Amino acid replacements in a minibinder against a DUF2262 protein

The target was a bacterial DUF2262 domain-containing protein.

Target sequence: MSDIVIEKINWLNDNKDKIIDIFMEENGHYVDVINEMIESGDFKADKRISEKEFVRSLFVNNVTMYVKGSETDFCLDLEVEPDYLLGHLAYMEIDSEYEVEFCGMNG

Starting binder sequence: RDDELTYTYRRDKERKRVSPDGRKVEMEVDLIDEETGKIFTFLLVIEYDDEEGEFRVSPEPIGGRLSFEELEVLIVPLEVLIDYYREVRRQ

Predicted structure:
């Protein structure tokens, strides 16, 4: 059990860019949405945001690993601060073959 | 400069809970970054699910947030939790 859990955390640390790329494929449009809201005054900010600033706002609320023998699926609950996802939480899964999937939004 | 993170954690027996059947172990852990003084607090949970025949392992930040650059902080507390779980299950 312990070796596979540690292996998965190490994989996450080594593959952040892959996870972020898939997150941005699904959610990168929020950059444009937020910038339109900043210009209209519907989102309070000093200036427009870049994709880099959007990505930097991303953080992990929770990691859950499901371990059955040598198989491990794990789930990431992601959030942003400032609230560029407009109150939503993002949910992503990584399967035992390290295939990353964006699963949707909560909230 | 090496890539390893250096943290000091506090152990306190009052921060640990075991379910009556021994299938769920919870532990609160504080990790202190010795260079910056930043504190990460986690609730660590291991639970065996009889119906699915699997373990659920859930490090959950309490009152704090992890950036993607901070995920490495999970390694040491997960090792501690797993070692503790093994001790509980051996008794």
């Amino acid at each position: 059990m312990s070796d596979i859990v540690i292996e998965k955390i190490n994989w996450l640390n080594d593959n952040k860019d892959k996870i972020i790329d898939i997150f941005m494929e699904e959610n990168g449009h929020y950059v444009d949405v937020i910038n339109e809201m900043i210009e209209s005054g519907d989102f309070k900010a000093d200036k427009r945001i870049s994709e880099k600033e959007f990505v930097r706002s991303l953080f992990v609320n929770n990691v859950t690993m499901y371990v059955k023998g040598s198989e491990t699926d794990f789930c990431l609950d992601l959030e942003v601060e400032p609230d560029y996802l407009l109150g939503h939480l993002a949910y992503m899964e990584i399967d035992s073959e390290y295939e990353v999937e964006f699963c949707g939004m909560n909230g | 400069r090496d890539d390893e993170l250096t943290y000091t954690y506090r152990r306190d027996k009052e921060r640990k809970r075991v379910s009556p059947d021994g299938r769920k172990v919870e532990m609160e852990v504080d990790l202190i970054d010795e260079e910056t003084g930043k504190i990460f607090t986690f609730l660590l949970v291991i639970e065996y699910d009889d119906e699915e025949g699997e373990f659920r392992v859930s490090p959950e930040p309490i009152g704090g947030r992890l950036s993607f650059e901070e995920l490495e902080v999970l390694i040491v507390p997960l090792e501690v939790l797993i070692d503790y779980y093994r001790e509980v299950r051996r008794q």

All structures and binding outcomes described here were predicted by computation, and none was measured in an assay.

Trial 1 made the binder replacements E54→D, R65→T, E69→R and L74→Q, which were predicted to weaken binding greatly. No reliable complex could be modelled. Originally, E54 had rested against target Y66 and K68, R65 had formed a salt bridge with target E81, and L74 had touched target I9. Removing an ion pair and a hydrophobic contact together may have been costly, but the effects could not be separated. The starting design remained the reference, the best design so far.

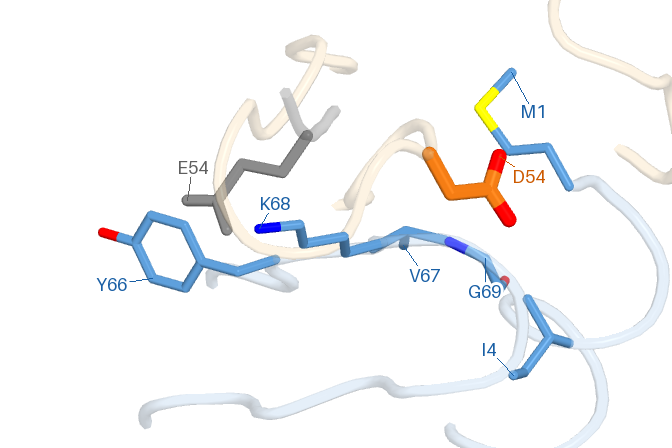
E54→D, overlaid on the earlier pose near target Y66 and K68, with the old side chain gray, the new one orange and target residues blue. Here and below, any dashes link polar atoms that lie close in one sampled model; the text follows the consensus of the predictions, so the two can differ.

In trial 2, P61→V was a large gain for predicted binding. Proline in the binder's fourth strand had leaned on target N61; valine kept that contact and added a backbone hydrogen bond to it. Proline lacks an amide hydrogen, so its removal probably allowed fuller strand pairing. Binder S67 also reached target F59, and binder E69 formed a salt bridge with target K16. This variant became the reference.

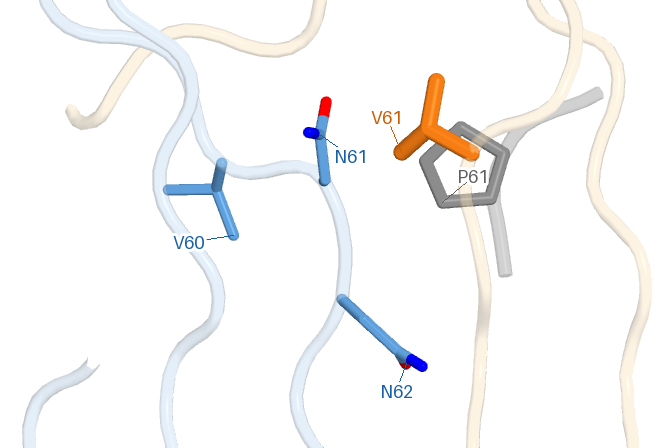
P61→V beside target V60, N61 and N62.

The trial 3 variant, with E60→D, L66→M, F68→Y and R86→S, was predicted to bind worse and was discarded. Binder F68, in a loop, had nestled among target K16, I19, I20, L58, V60 and L78. Tyrosine kept only I20 and reached target V55 instead, suggesting that its hydroxyl suited this largely nonpolar pocket poorly. However, the shorter D60 also loosened its hold on target N62, and the salt bridge to target K16 disappeared.

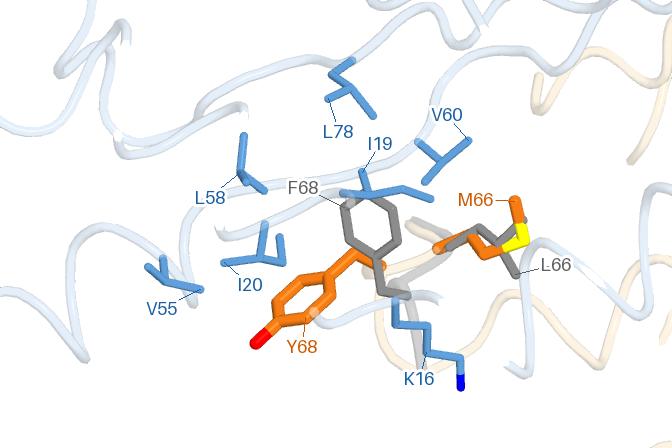
F68→Y and L66→M with target K16, I19, I20, V55, L58, V60 and L78.

Trial 4 combined D33→H, E60→Q, L78→A and R86→E, and left predicted binding about the same. L78, in the binder's helix, had lain against target V5, I9 and M65, whereas alanine only grazed the surface. New contacts from binder P59 to target V63 and M65 may have compensated. Q60 still touched target N62, and positions 33 and 86 had offered little contact to lose. The reference stood.

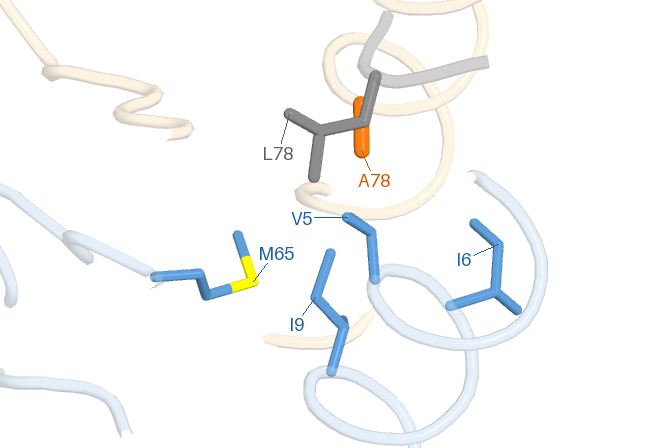
L78→A facing target V5, I6, I9 and M65.

In trial 5, E52→Y, E54→I, V57→F and E60→S amounted to a large loss for predicted binding, and were dropped. Binder V57 had hydrogen-bonded through its backbone to target M65, but F57 bonded to target V63 in a shifted pose, and binder F55 lost its backbone pairing with target V67. The bulky ring may have pushed the strand out of register, although the other replacements also reduced contact with target K68 and N62.

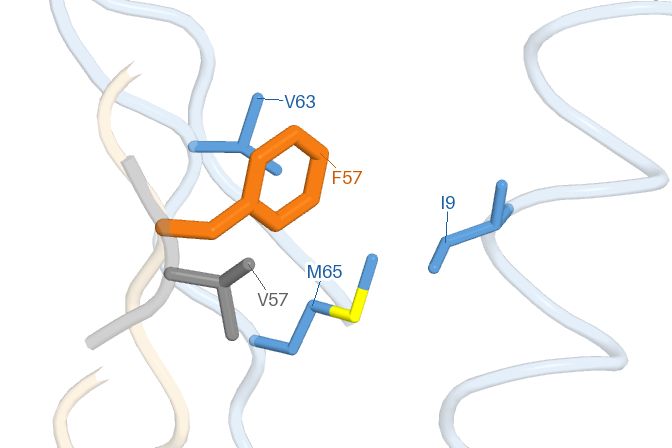
V57→F near target I9, V63 and M65, with the old binder overlaid on the new pose.

The I75→K variant of trial 6 was expected to bind about equally well, and the reference was kept. Like isoleucine, lysine lay against I6 and I9 of the target helix, and it added a hydrogen bond to target N10. Its hydrocarbon stem apparently substituted for the nonpolar side chain, without net benefit.

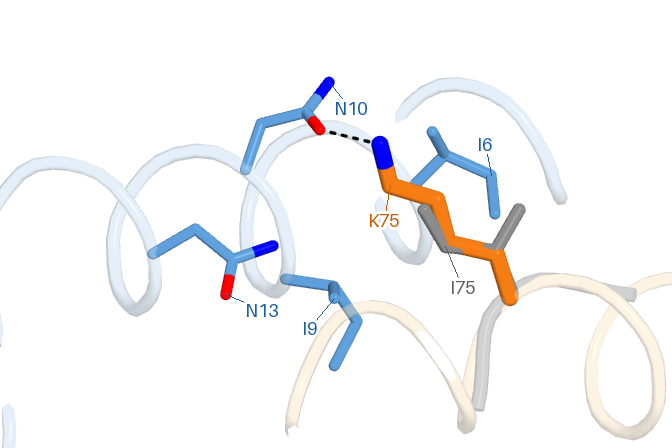
I75→K alongside target I6, I9, N10 and N13.

Trial 7 introduced E69→Y, L71→V, I75→V and Y85→I, which left modelled binding largely unchanged and were not retained. In the binder helix, V71 kept target L12 while exchanging V60 for N13, and V75 still covered target I6 and I9. Y69 gave up the salt bridge to target K16, and I85 no longer reached target M1. Neither contact seemed essential, though new ones elsewhere may have offset their loss.

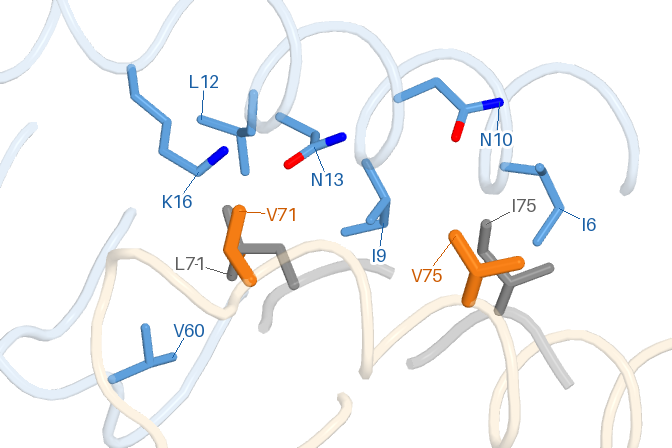
L71→V and I75→V with target I6, I9, L12, N13 and V60.

In trial 8, V61→L was a loss for predicted binding. Leucine preserved the backbone hydrogen bond to target N61 but lost the packing against it. Removing proline was thus apparently only part of valine's advantage: its compact, β-branched side chain favors strands and probably fitted better. V61 was retained.

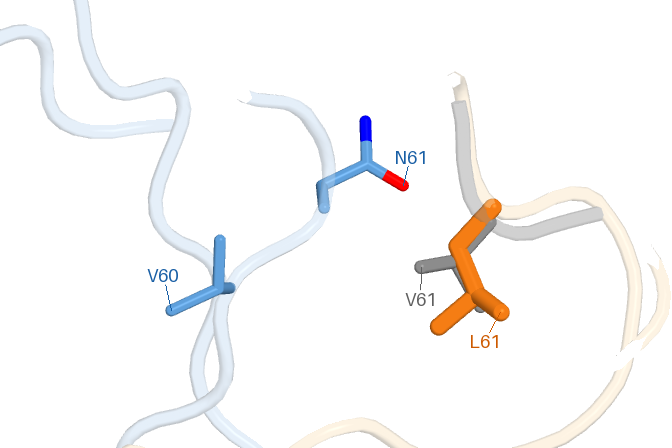
V61→L beside target V60 and N61.

The trial 9 variant, carrying G53→W, L74→Y, I82→Y and R86→S, was predicted to bind far worse and was rejected. Binder I82 had sat against target S2 and V5, while the other replaced residues had only brushed the target. The new aromatic rings may have crowded the interface or disturbed the binder's fold, but without a credible pose the cause remained uncertain.

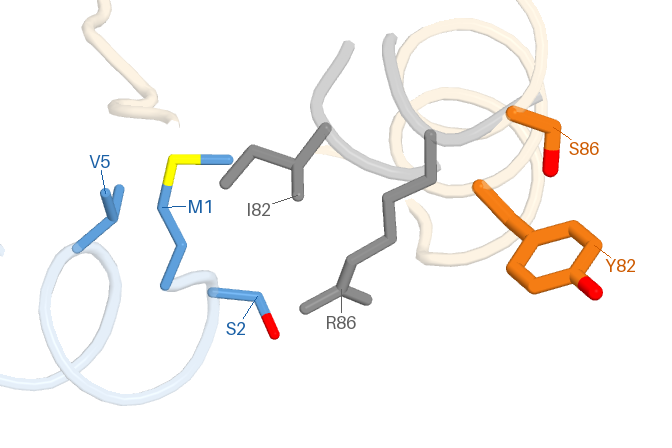
I82→Y and R86→S, overlaid on the earlier pose near target M1, S2 and V5.

Trial 10 brought together S58→E, E60→Y, L71→R and E79→G, which sharply weakened predicted binding and were set aside. No dependable pose emerged. Binder S58 and E60 had contacted target N62, L71 had covered target L12 and V60, and E79 had touched target I6. Placing a charge against nonpolar residues and a flexible glycine in the helix were both plausible liabilities.

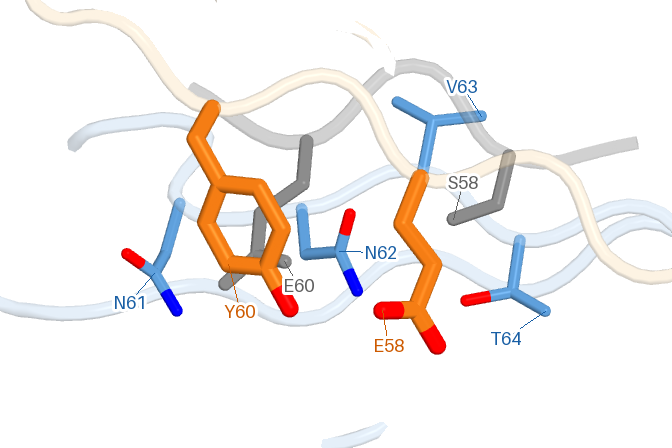
S58→E and E60→Y near target N61, N62, V63 and T64.

In trial 11, E72→L was a gain for predicted binding. Glutamate in the binder helix had scarcely reached target N13, whereas leucine settled against it, as did the neighboring L71. Although asparagine is polar, close packing without the cost of burying a charge appeared to suit this spot. The variant became the reference.

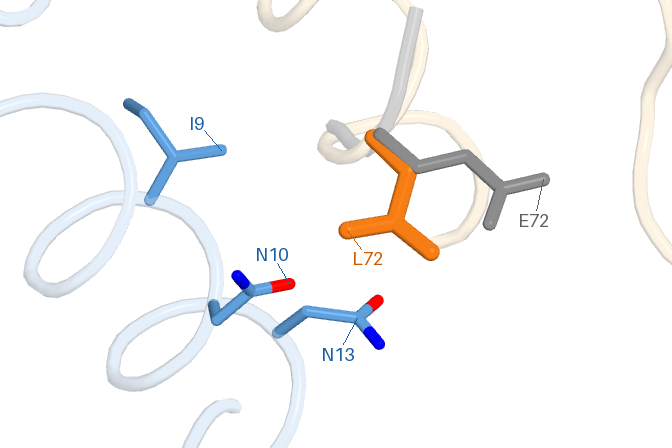
E72→L next to target I9, N10 and N13.

The E79→K variant of trial 12 was predicted to bind about as well as the reference, which stayed in place. Lysine lay against target I6, which glutamate had only skimmed, but neither this closer contact nor the charge reversal seemed to matter.

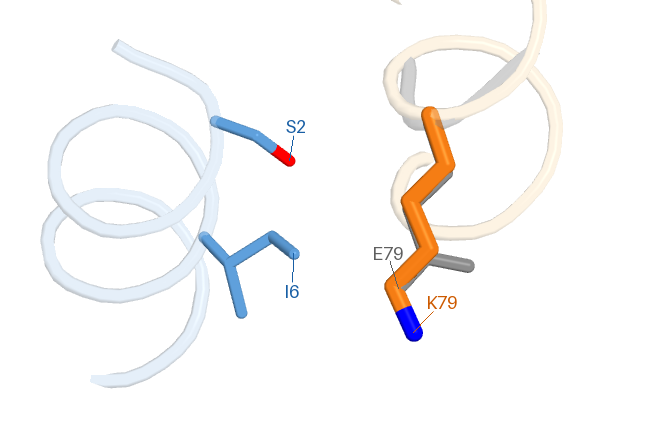
E79→K near target S2 and I6.

Trial 13 made the replacements R56→E, L66→F, F68→Y and E79→Y, which greatly weakened modelled binding and were abandoned. Binder E56 still touched target T64 and Y66, while F66 and Y79 added packing on target V60 and I6, respectively. Y68 hydrogen-bonded to the backbone of target L12 but lost target I20, L58 and L78. As in trial 3, tyrosine seemed a poor fit for the pocket, although it was never tested alone.

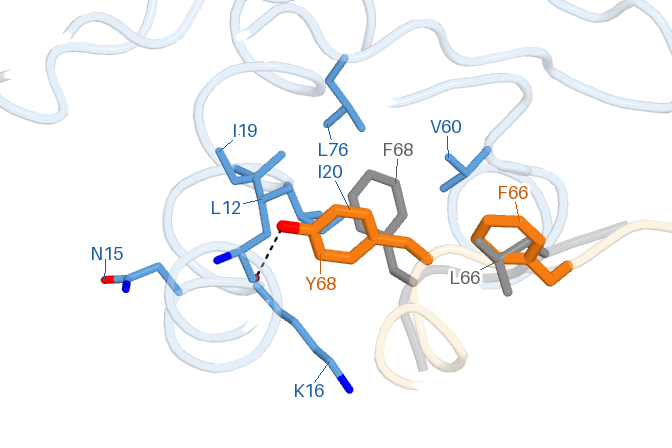
F68→Y and L66→F with target L12, K16, I19, I20 and V60.

In trial 14, E69→Q made little difference to predicted binding and was not adopted. The binder loop's salt bridge to target K16 became a hydrogen bond, suggesting, as trial 7 had, that this negative charge was dispensable.

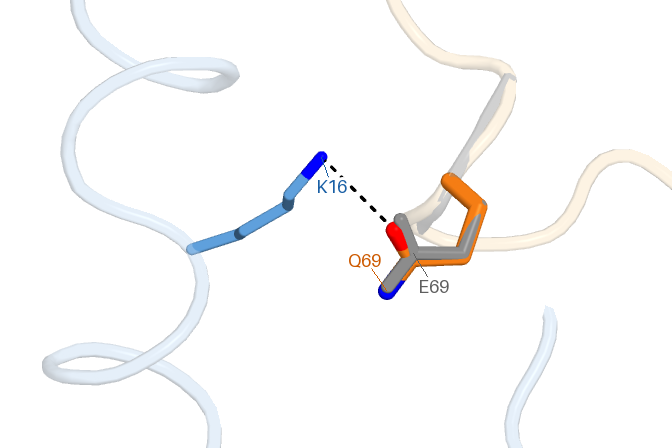
E69→Q facing target K16.

The trial 15 variant, with T6→M, E54→R, S58→Q and P59→L, was predicted to bind better and became the reference. Binder R54 kept glutamate's contacts with target Y66 and K68, Q58 exchanged a hydrogen bond to target N62 for packing on N62 and T64, and M6 made no lasting contact. P59 had rested on target V63, whereas L59 made backbone hydrogen bonds to target N62 and V63. Improved strand pairing was plausible, but P59 had formed such bonds in trials 3 and 4 without an overall gain, and no replacement could be credited individually.

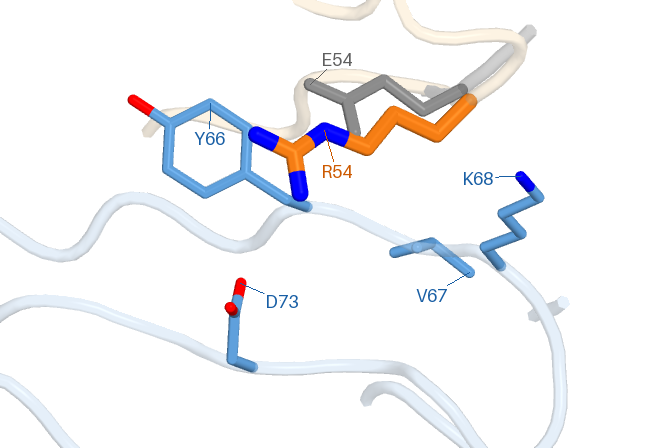
E54→R near target Y66, V67, K68 and D73.

Trial 16 tested R86→K, which left predicted binding essentially as it was. Arginine's hydrogen bond to target S2 gave way to a glancing contact, implying that this bond from the binder helix contributed little. The reference was kept.

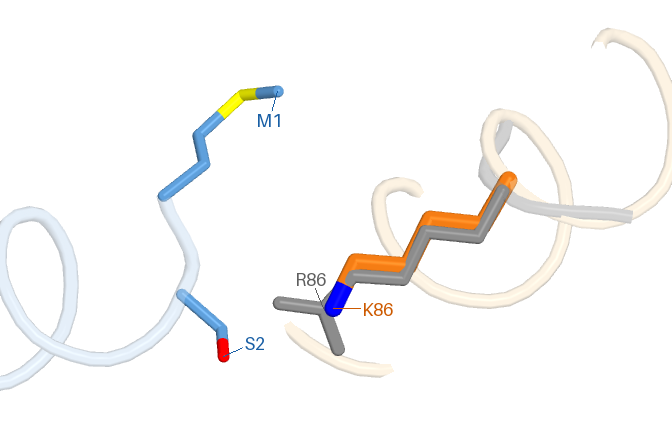
R86→K near target M1 and S2.

In trial 17, K13→P was neutral for predicted binding and was not carried forward. Neither residue, in the binder's first strand, made sustained contact with the target, which probably explained the tolerance.

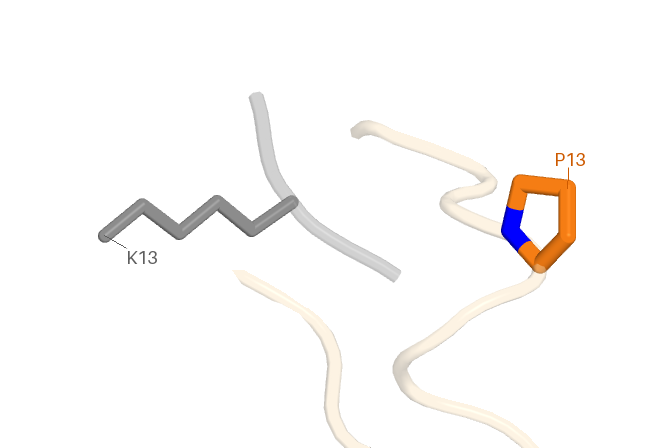
K13→P, with the old binder overlaid on the new pose and no target residue close enough to show.

The E60→R variant of trial 18 was expected to bind about equally well, leaving the reference unchanged. Both side chains only grazed target N61 and N62, so their charge probably mattered little, and binder Q58 lost contact with target T64 at no evident cost.

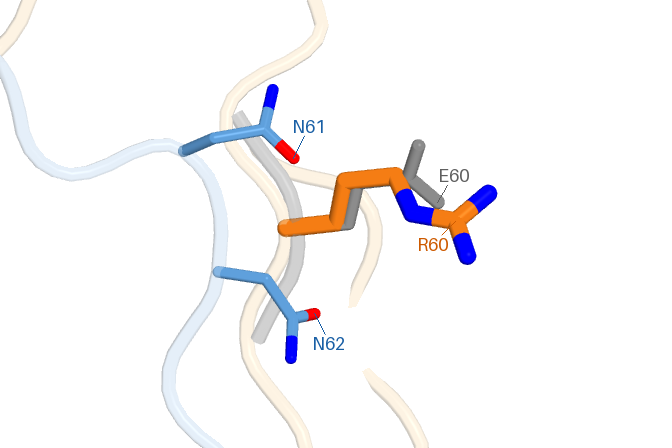
E60→R beside target N61 and N62.

The best design overall was that of trial 15, carrying T6→M, E54→R, S58→Q, P59→L, P61→V and E72→L. It had a confidently modelled interface and was predicted to bind far better than the starting design.

Final binder sequence: RDDELMYTYRRDKERKRVSPDGRKVEMEVDLIDEETGKIFTFLLVIEYDDEEGRFRVQLEVIGGRLSFEELLVLIVPLEVLIDYYREVRRQ

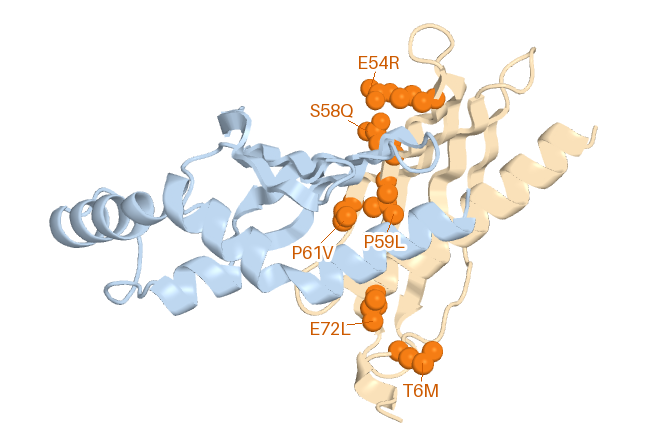
The final complex, with the target pale blue, the binder pale orange and side chains that differ from the start shown as orange spheres.

Against this target, the predictions favored a binder whose backbone, at positions 55, 57, 59, 61 and 66, paired with the target strand from V60 to V67. Valine served better than proline or leucine at binder position 61. They also favored phenylalanine at position 68, in the pocket lined by target I19, I20, L58, V60 and L78, and leucine at 72, against target N13. Aliphatic side chains at binder positions 71, 74, 75, 78 and 82 covered the target helix, with some tolerance for smaller residues at 71, 75 and 78. Charge at 60, 69 and 79 mattered little. The predictions argued, less firmly because these replacements came in groups, against tyrosine at 68, aromatic bulk at 57, 74 or 82, arginine at 71 and glycine in the helix.